Mutating an antibody Fv against a Roseovarius DUF2314 protein

Target, a DUF2314 domain-containing protein from Roseovarius (residues unprefixed): MKPFSALLALTLLLAAPLRADENVTHFADTDPVMNAAIDQAQDTLPLFVRNAFDGDRLASPDALVKVAFEVGTDWVEVIWVEQLGKVGPNWIGRLANDPIYMDGLAYGDPVAFTTEQIYDWVYHIGDRAYGSYTTRVILEGLDTEARAQVRATLSDRPLPPGW

Starting Fv (heavy chain H: and light chain L:, each numbered sequentially): VH: EVQLVQSGAEVKKPGSSVKVSCKASGGTFSYVSFSWVRQAPGQGLEWMGAIVPDDGIINYAQKFQGRVTITADESTSTAYMELSSLRSEDTAVYYCAREDGRGDRAYYWGQGTLVTVSS VL: NFMLTQPHSVSESPGKTVTISCTRSSGDDPLLFVQWYQQRPGSAPTTVIYEFKKRPSGVPDRFSGSIDSSSNSASLTISGLKTEDEADYYCQSFDLFKPARIFGGGTKLTVL

All structures and binding changes here are computed predictions, not laboratory measurements.

Problem 1. How would D to E at position H:54 and D to Y at H:55 change the binder's engagement with the target?

Solution. They greatly weaken predicted engagement. H:D54 only grazes P46, but H:D55 rests against P46 and V49 and forms a salt bridge with K86. The variant cannot be placed reliably. Tyrosine cannot supply that charge pairing, though the trial does not separate the two mutations. The starting Fv remains the working design.

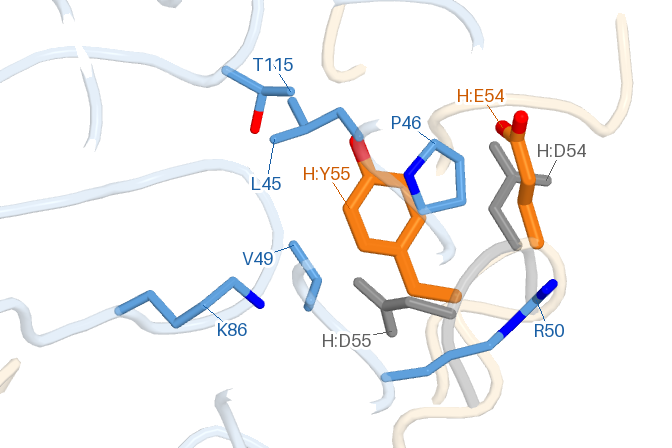
Positions H:54 (D to E) and H:55 (D to Y) near P46, V49 and K86, with old side chains gray, new ones orange and target residues blue. Here and below, any dashes link polar atoms that lie close in one sampled model; the text follows the consensus of the predictions, so the two can differ.

Problem 2. Is complex formation favoured or disfavoured by N to Y at position H:59, D to M at H:100, F to Q at L:94 and L to Y at L:96?

Solution. Strongly disfavoured, in the prediction. Both heavy-chain residues start with marginal contacts, whereas L:F94 covers V87 and N90, and L:L96 touches those plus K86, W91 and I92. Disturbing this packing may matter, but no dependable structure emerges to show it.

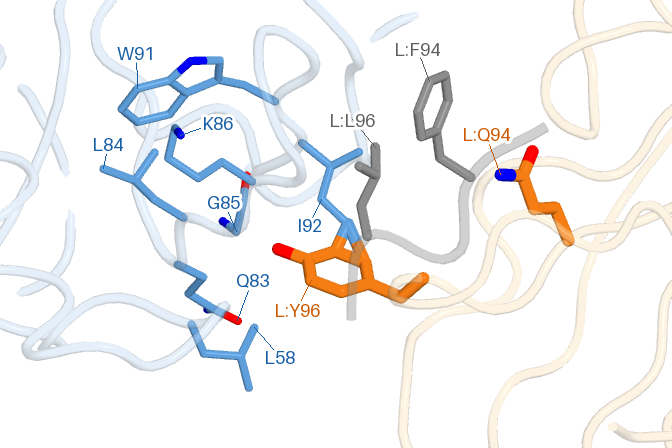
Positions L:94 (F to Q) and L:96 (L to Y), with K86, W91 and I92.

Problem 3. Is P to V at position L:99 a gain, a loss or neutral for binding?

Solution. A large predicted loss. The proline only brushes D56, K86 and V87, yet the valine variant has no convincing placement. Such faint contacts do not explain the result.

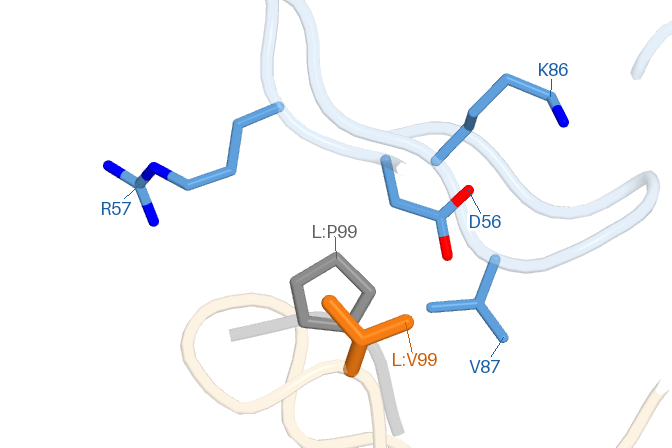
P to V at position L:99, beside D56, R57, K86 and V87.

Problem 4. Does the Fv bind better with G to Q at position H:101, F to L at L:94, L to A at L:96 and P to V at L:99?

Solution. Yes, predicted binding improves, and this becomes the working design. H:Q101 lies against P89 and hydrogen-bonds to T115, where glycine offered little. L:L94 retains V87 and N90, L:A96 keeps only I92, and L:V99 meets K86. Elsewhere, H:I57 reaches F53 and H:R105 gains a salt bridge with E116, while two heavy-chain hydrogen bonds to N90 disappear. The valine that hurts alone is thus accommodated here, perhaps because its loop neighbours are smaller.

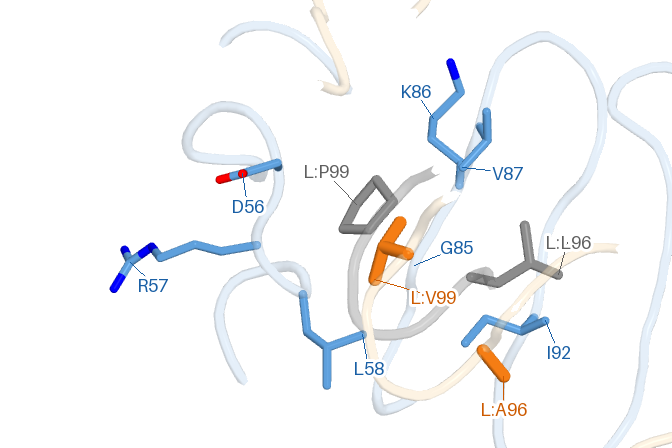
Positions L:96 (L to A) and L:99 (P to V), with K86, V87 and I92.

Problem 5. With I to V at position H:57 and D to F at L:28, is binding tightened or loosened?

Solution. Much loosened, by the look of the prediction, which yields no trustworthy complex. H:I57 sits on hydrophobic V49 and F53, while L:D28 hardly reaches P110. Shortening the isoleucine may thin that packing, though the phenylalanine could also be responsible.

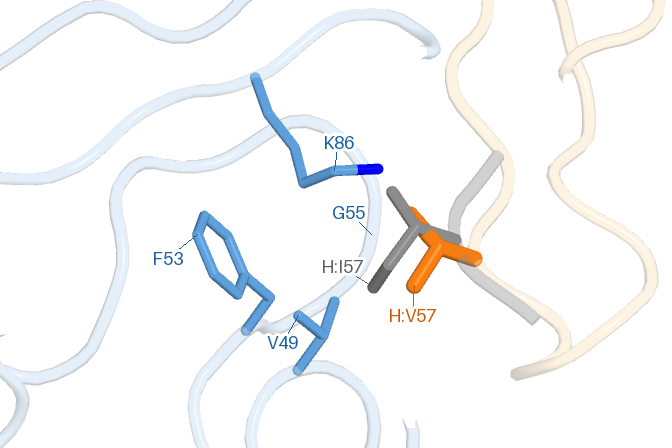
I to V at position H:57, overlaid on the earlier pose near V49 and F53.

Problem 6. How would D to S at positions H:55 and L:28, F to N at L:33 and K to R at L:98 change engagement?

Solution. Modelled engagement weakens sharply, leaving the binding position uncertain. L:D28 and L:K98 are peripheral, but H:D55 pairs with K86, and L:F33 spans N90, A112, F113 and T114. A small polar asparagine probably cannot replace that broad ring, although its effect is not isolated.

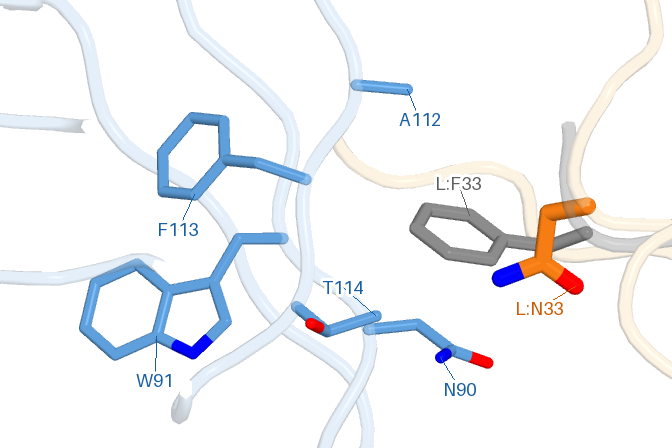
F to N at position L:33, overlaid on the earlier pose beside N90, A112, F113 and T114.

Problem 7. Does D to E at position L:28 favour or disfavour complex formation?

Solution. Neither; predicted formation is about the same, and the working design keeps aspartate. Both acids merely skim P110, so extra length with the same charge seems to add little at this edge.

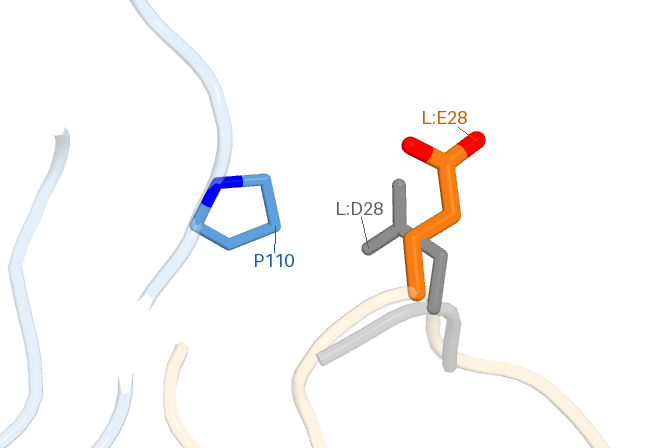
D to E at position L:28, near P110.

Problem 8. Should R to A at position L:101 be labelled a gain, a loss or neutral?

Solution. A predicted gain, and the mutation joins the working design. Arginine presses on V87 and hydrogen-bonds to its backbone and to N90; alanine scarcely reaches V87. In exchange, H:S33 meets P89, H:I57 meets K86, and H:N59 hydrogen-bonds to the G88 backbone, although a few other contacts lapse. Removing a bulky charged group may let the heavy chain settle better.

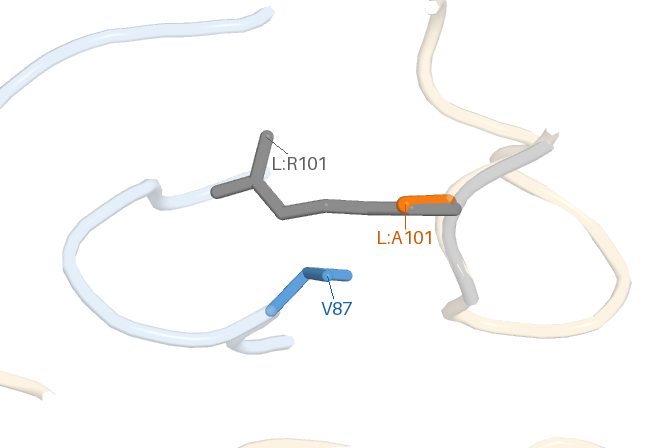
R to A at position L:101 beside V87, with the earlier binder overlaid on the variant's pose.

Problem 9. Is binding better with I to T at position H:57, N to S at H:59, P to D at L:30 and L to F at L:32?

Solution. No, it is predicted to be far worse. H:T57 trades F53 and K86 for V87, and H:S59 loses the hydrogen bonds to the K86 and G88 backbone. L:D30 gives up P110, while L:F32 moves from V111 and A112 toward I92 and R94. The shorter heavy-chain residues may lack the necessary reach.

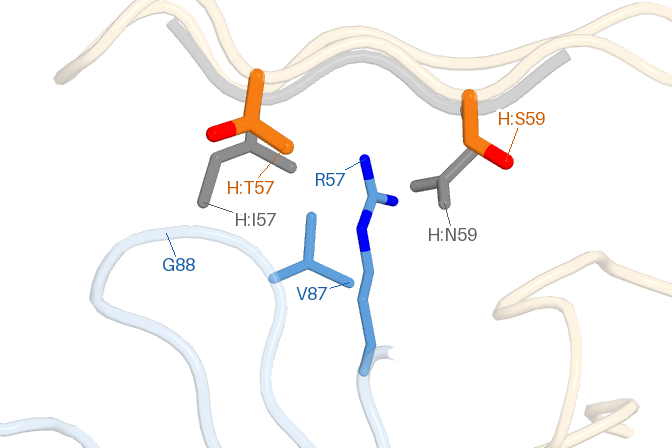
Positions H:57 (I to T) and H:59 (N to S) near R57, V87 and G88, with the earlier binder overlaid on the variant's pose.

Problem 10. With D to Y at position H:55, P to F at L:30, A to L at L:100 and A to F at L:101, does binding tighten or loosen?

Solution. It is expected to loosen greatly. The mutations remove the charge facing K86 and enlarge the proline on P110 and both alanines near V87. Crowding is plausible, but there is no reliable structure to confirm it.

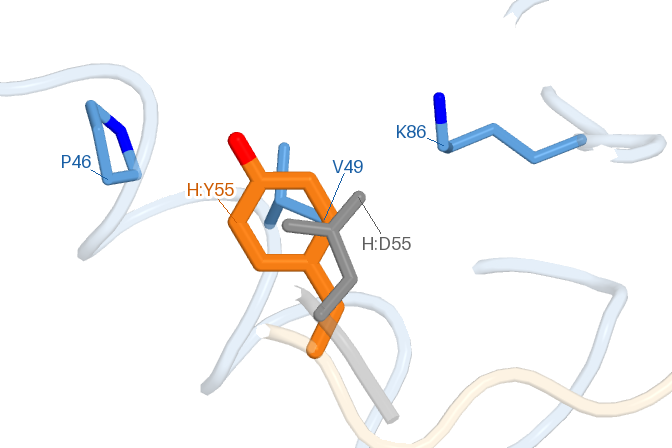
D to Y at position H:55, with P46, V49 and K86.

Problem 11. How would S to T at position H:33 change engagement?

Solution. It greatly weakens computed engagement. Serine lies against P89, whereas threonine contacts G88. H:N59 loses its hydrogen bond to G88 and H:I57 leaves K86; new contacts, including a salt bridge from L:D28 to R94, do not compensate. One added methyl group apparently disturbs a close fit against this target loop.

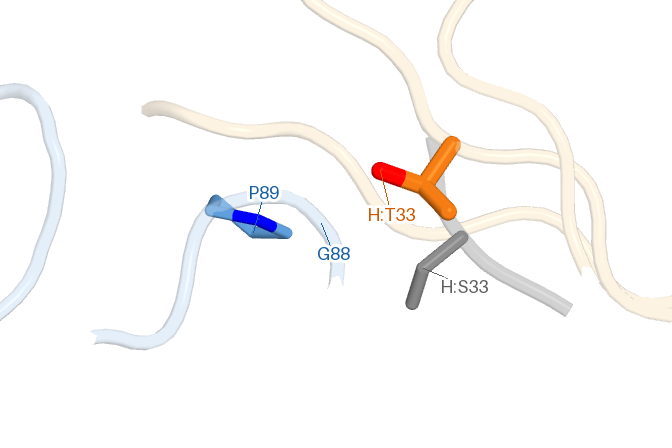
S to T at position H:33, beside G88 and P89.

Problem 12. Is complex formation favoured or disfavoured by F to N at position L:52 and K to T at L:53?

Solution. Favoured in the prediction, and both enter the working design. Neither position steadily touches the target before or after. L:L94 picks up I92 and L:V99 loses V87, but these small shifts do not explain the improvement.

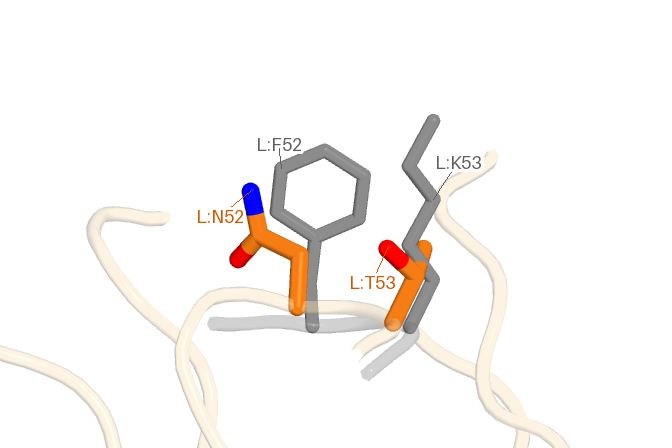
Positions L:52 (F to N) and L:53 (K to T), with no target residue close enough to draw.

Problem 13. Do D to F at position H:55, Q to N at H:101, K to S at L:98 and V to I at L:99 amount to a gain, a loss or a neutral change?

Solution. Neutral for predicted binding, so the working design stands. H:F55 replaces the salt bridge with packing across L45, P46, V49, K86 and W91. H:N101 keeps P89, L:I99 keeps D56, R57 and I92, and L:S98 adds a backbone hydrogen bond to R57. The salt bridge appears dispensable here, perhaps because hydrophobic contact compensates.

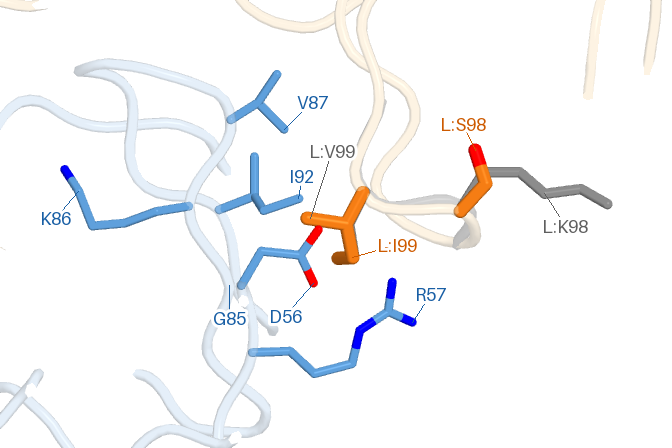
Positions L:98 (K to S) and L:99 (V to I), with D56, R57 and I92.

Problem 14. Does the Fv bind better with Q to G at position H:101, L to F at L:94, A to L at L:96 and A to V at L:101?

Solution. No, modelled binding is much worse. Glycine largely relinquishes P89. L:F94 keeps V87 and N90 but loses I92, which L:L96 now contacts, and L:V101 remains barely within reach of V87. Added light-chain bulk, the missing glutamine or both could be responsible.

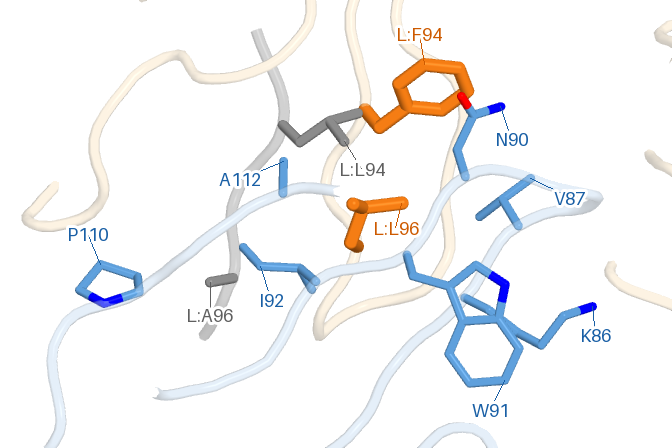
Positions L:94 (L to F) and L:96 (A to L), with V87, N90 and I92.

Problem 15. With T to S at position H:28, S to R at H:33, D to E at H:54 and V to P at L:99, is binding tightened or loosened?

Solution. Greatly loosened, as modelled, with no credible bound arrangement. H:T28 and H:D54 have little or no contact to lose. Arginine may be too large for serine's place against P89, and proline may undo valine's packing on D56, R57 and I92.

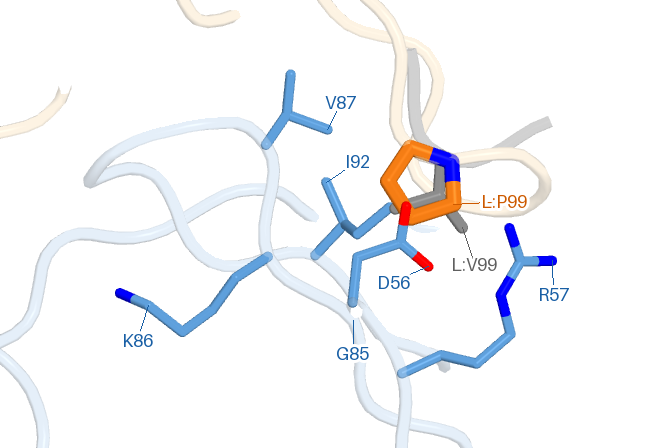
V to P at position L:99, overlaid on the earlier pose near D56, R57 and I92.

Problem 16. How would V to Y at position H:52, N to Y at H:59, D to E at L:29 and Q to V at L:35 change engagement?

Solution. Predicted engagement falls steeply, and the new contacts cannot be trusted. H:V52 fits against G88 and P89, while H:N59 hydrogen-bonds to D56 and the K86 and G88 backbone. Two tyrosines might overfill this region. L:D29 touches P110 and L:Q35 has no steady contact, but their mutations could also contribute.

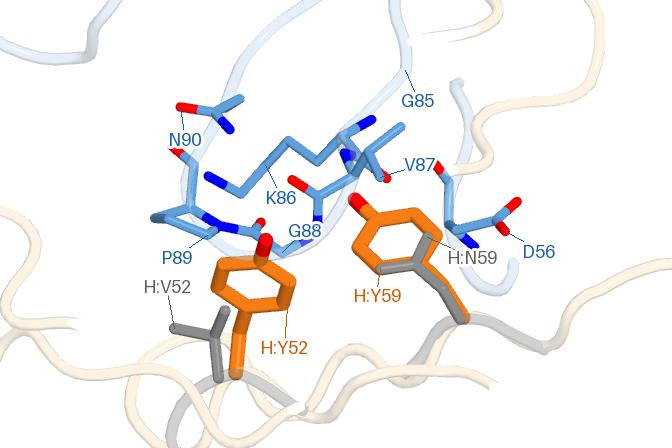
Positions H:52 (V to Y) and H:59 (N to Y), overlaid on the earlier pose near D56, K86, G88 and P89.

Problem 17. Do N to Y at position H:59 and F to S at L:33 favour or disfavour complex formation?

Solution. They strongly disfavour it in the prediction, and the binder shifts. H:Y59 lies along D56 and K86 through G88 and hydrogen-bonds to K86, but lacks asparagine's bonds to the backbone. L:S33 retains only a glancing touch of A112 from the ring's broad footprint. H:S33 also leaves P89, and H:I57 leaves F53 and K86. Either mutation could drive the loss.

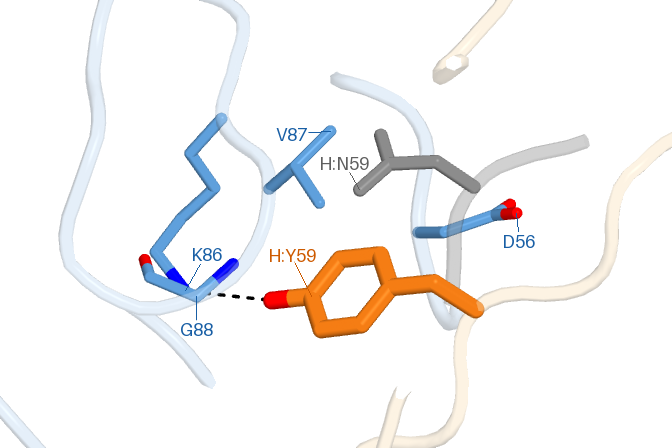
N to Y at position H:59, with D56, K86, V87 and G88.

The best design is the working design from trial 12, predicted to bind far better than the start and with a confidently modelled interface. It carries H:Q101, L:N52, L:T53, L:L94, L:A96, L:V99 and L:A101.

Final sequence: VH: EVQLVQSGAEVKKPGSSVKVSCKASGGTFSYVSFSWVRQAPGQGLEWMGAIVPDDGIINYAQKFQGRVTITADESTSTAYMELSSLRSEDTAVYYCAREDQRGDRAYYWGQGTLVTVSS VL: NFMLTQPHSVSESPGKTVTISCTRSSGDDPLLFVQWYQQRPGSAPTTVIYENTKRPSGVPDRFSGSIDSSSNSASLTISGLKTEDEADYYCQSLDAFKVAAIFGGGTKLTVL

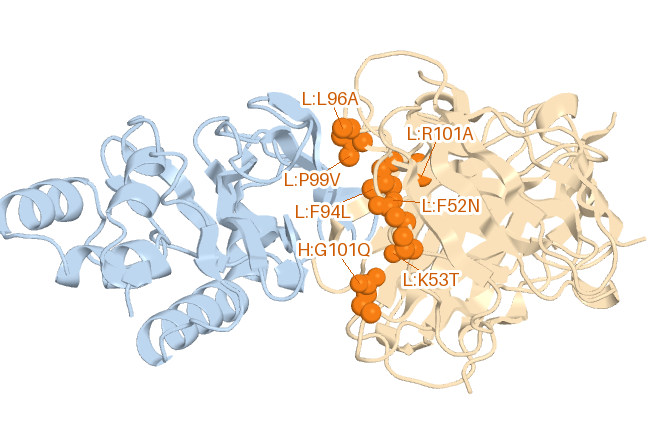
The final complex, with the target pale blue, the binder pale orange and side chains that differ from the start as orange spheres.

The predictions favour a close fit around target residues K86 to N90: a small serine at H:33, a compact valine at H:52, an asparagine at H:59 to hydrogen-bond with the backbone, and an amide side chain at H:101 against P89. On the flanks, they favour hydrophobic H:I57 on V49 and F53, L:P30 and L:L32 around P110, and aromatic L:F33 across N90 and A112 to T114. Position H:55 accepts aspartate paired with K86 or, in one combination, phenylalanine.

In the light chain's third loop, they favour alanine over arginine at L:101, and an aliphatic residue at L:99 when accompanied by changes that include the smaller L:L94 and L:A96. They argue against enlarging H:33 or introducing L:V99 alone. With less certainty, because the mutations come in groups, they also argue against tyrosine at H:55 or H:59, shortening H:57, and small polar residues at L:33.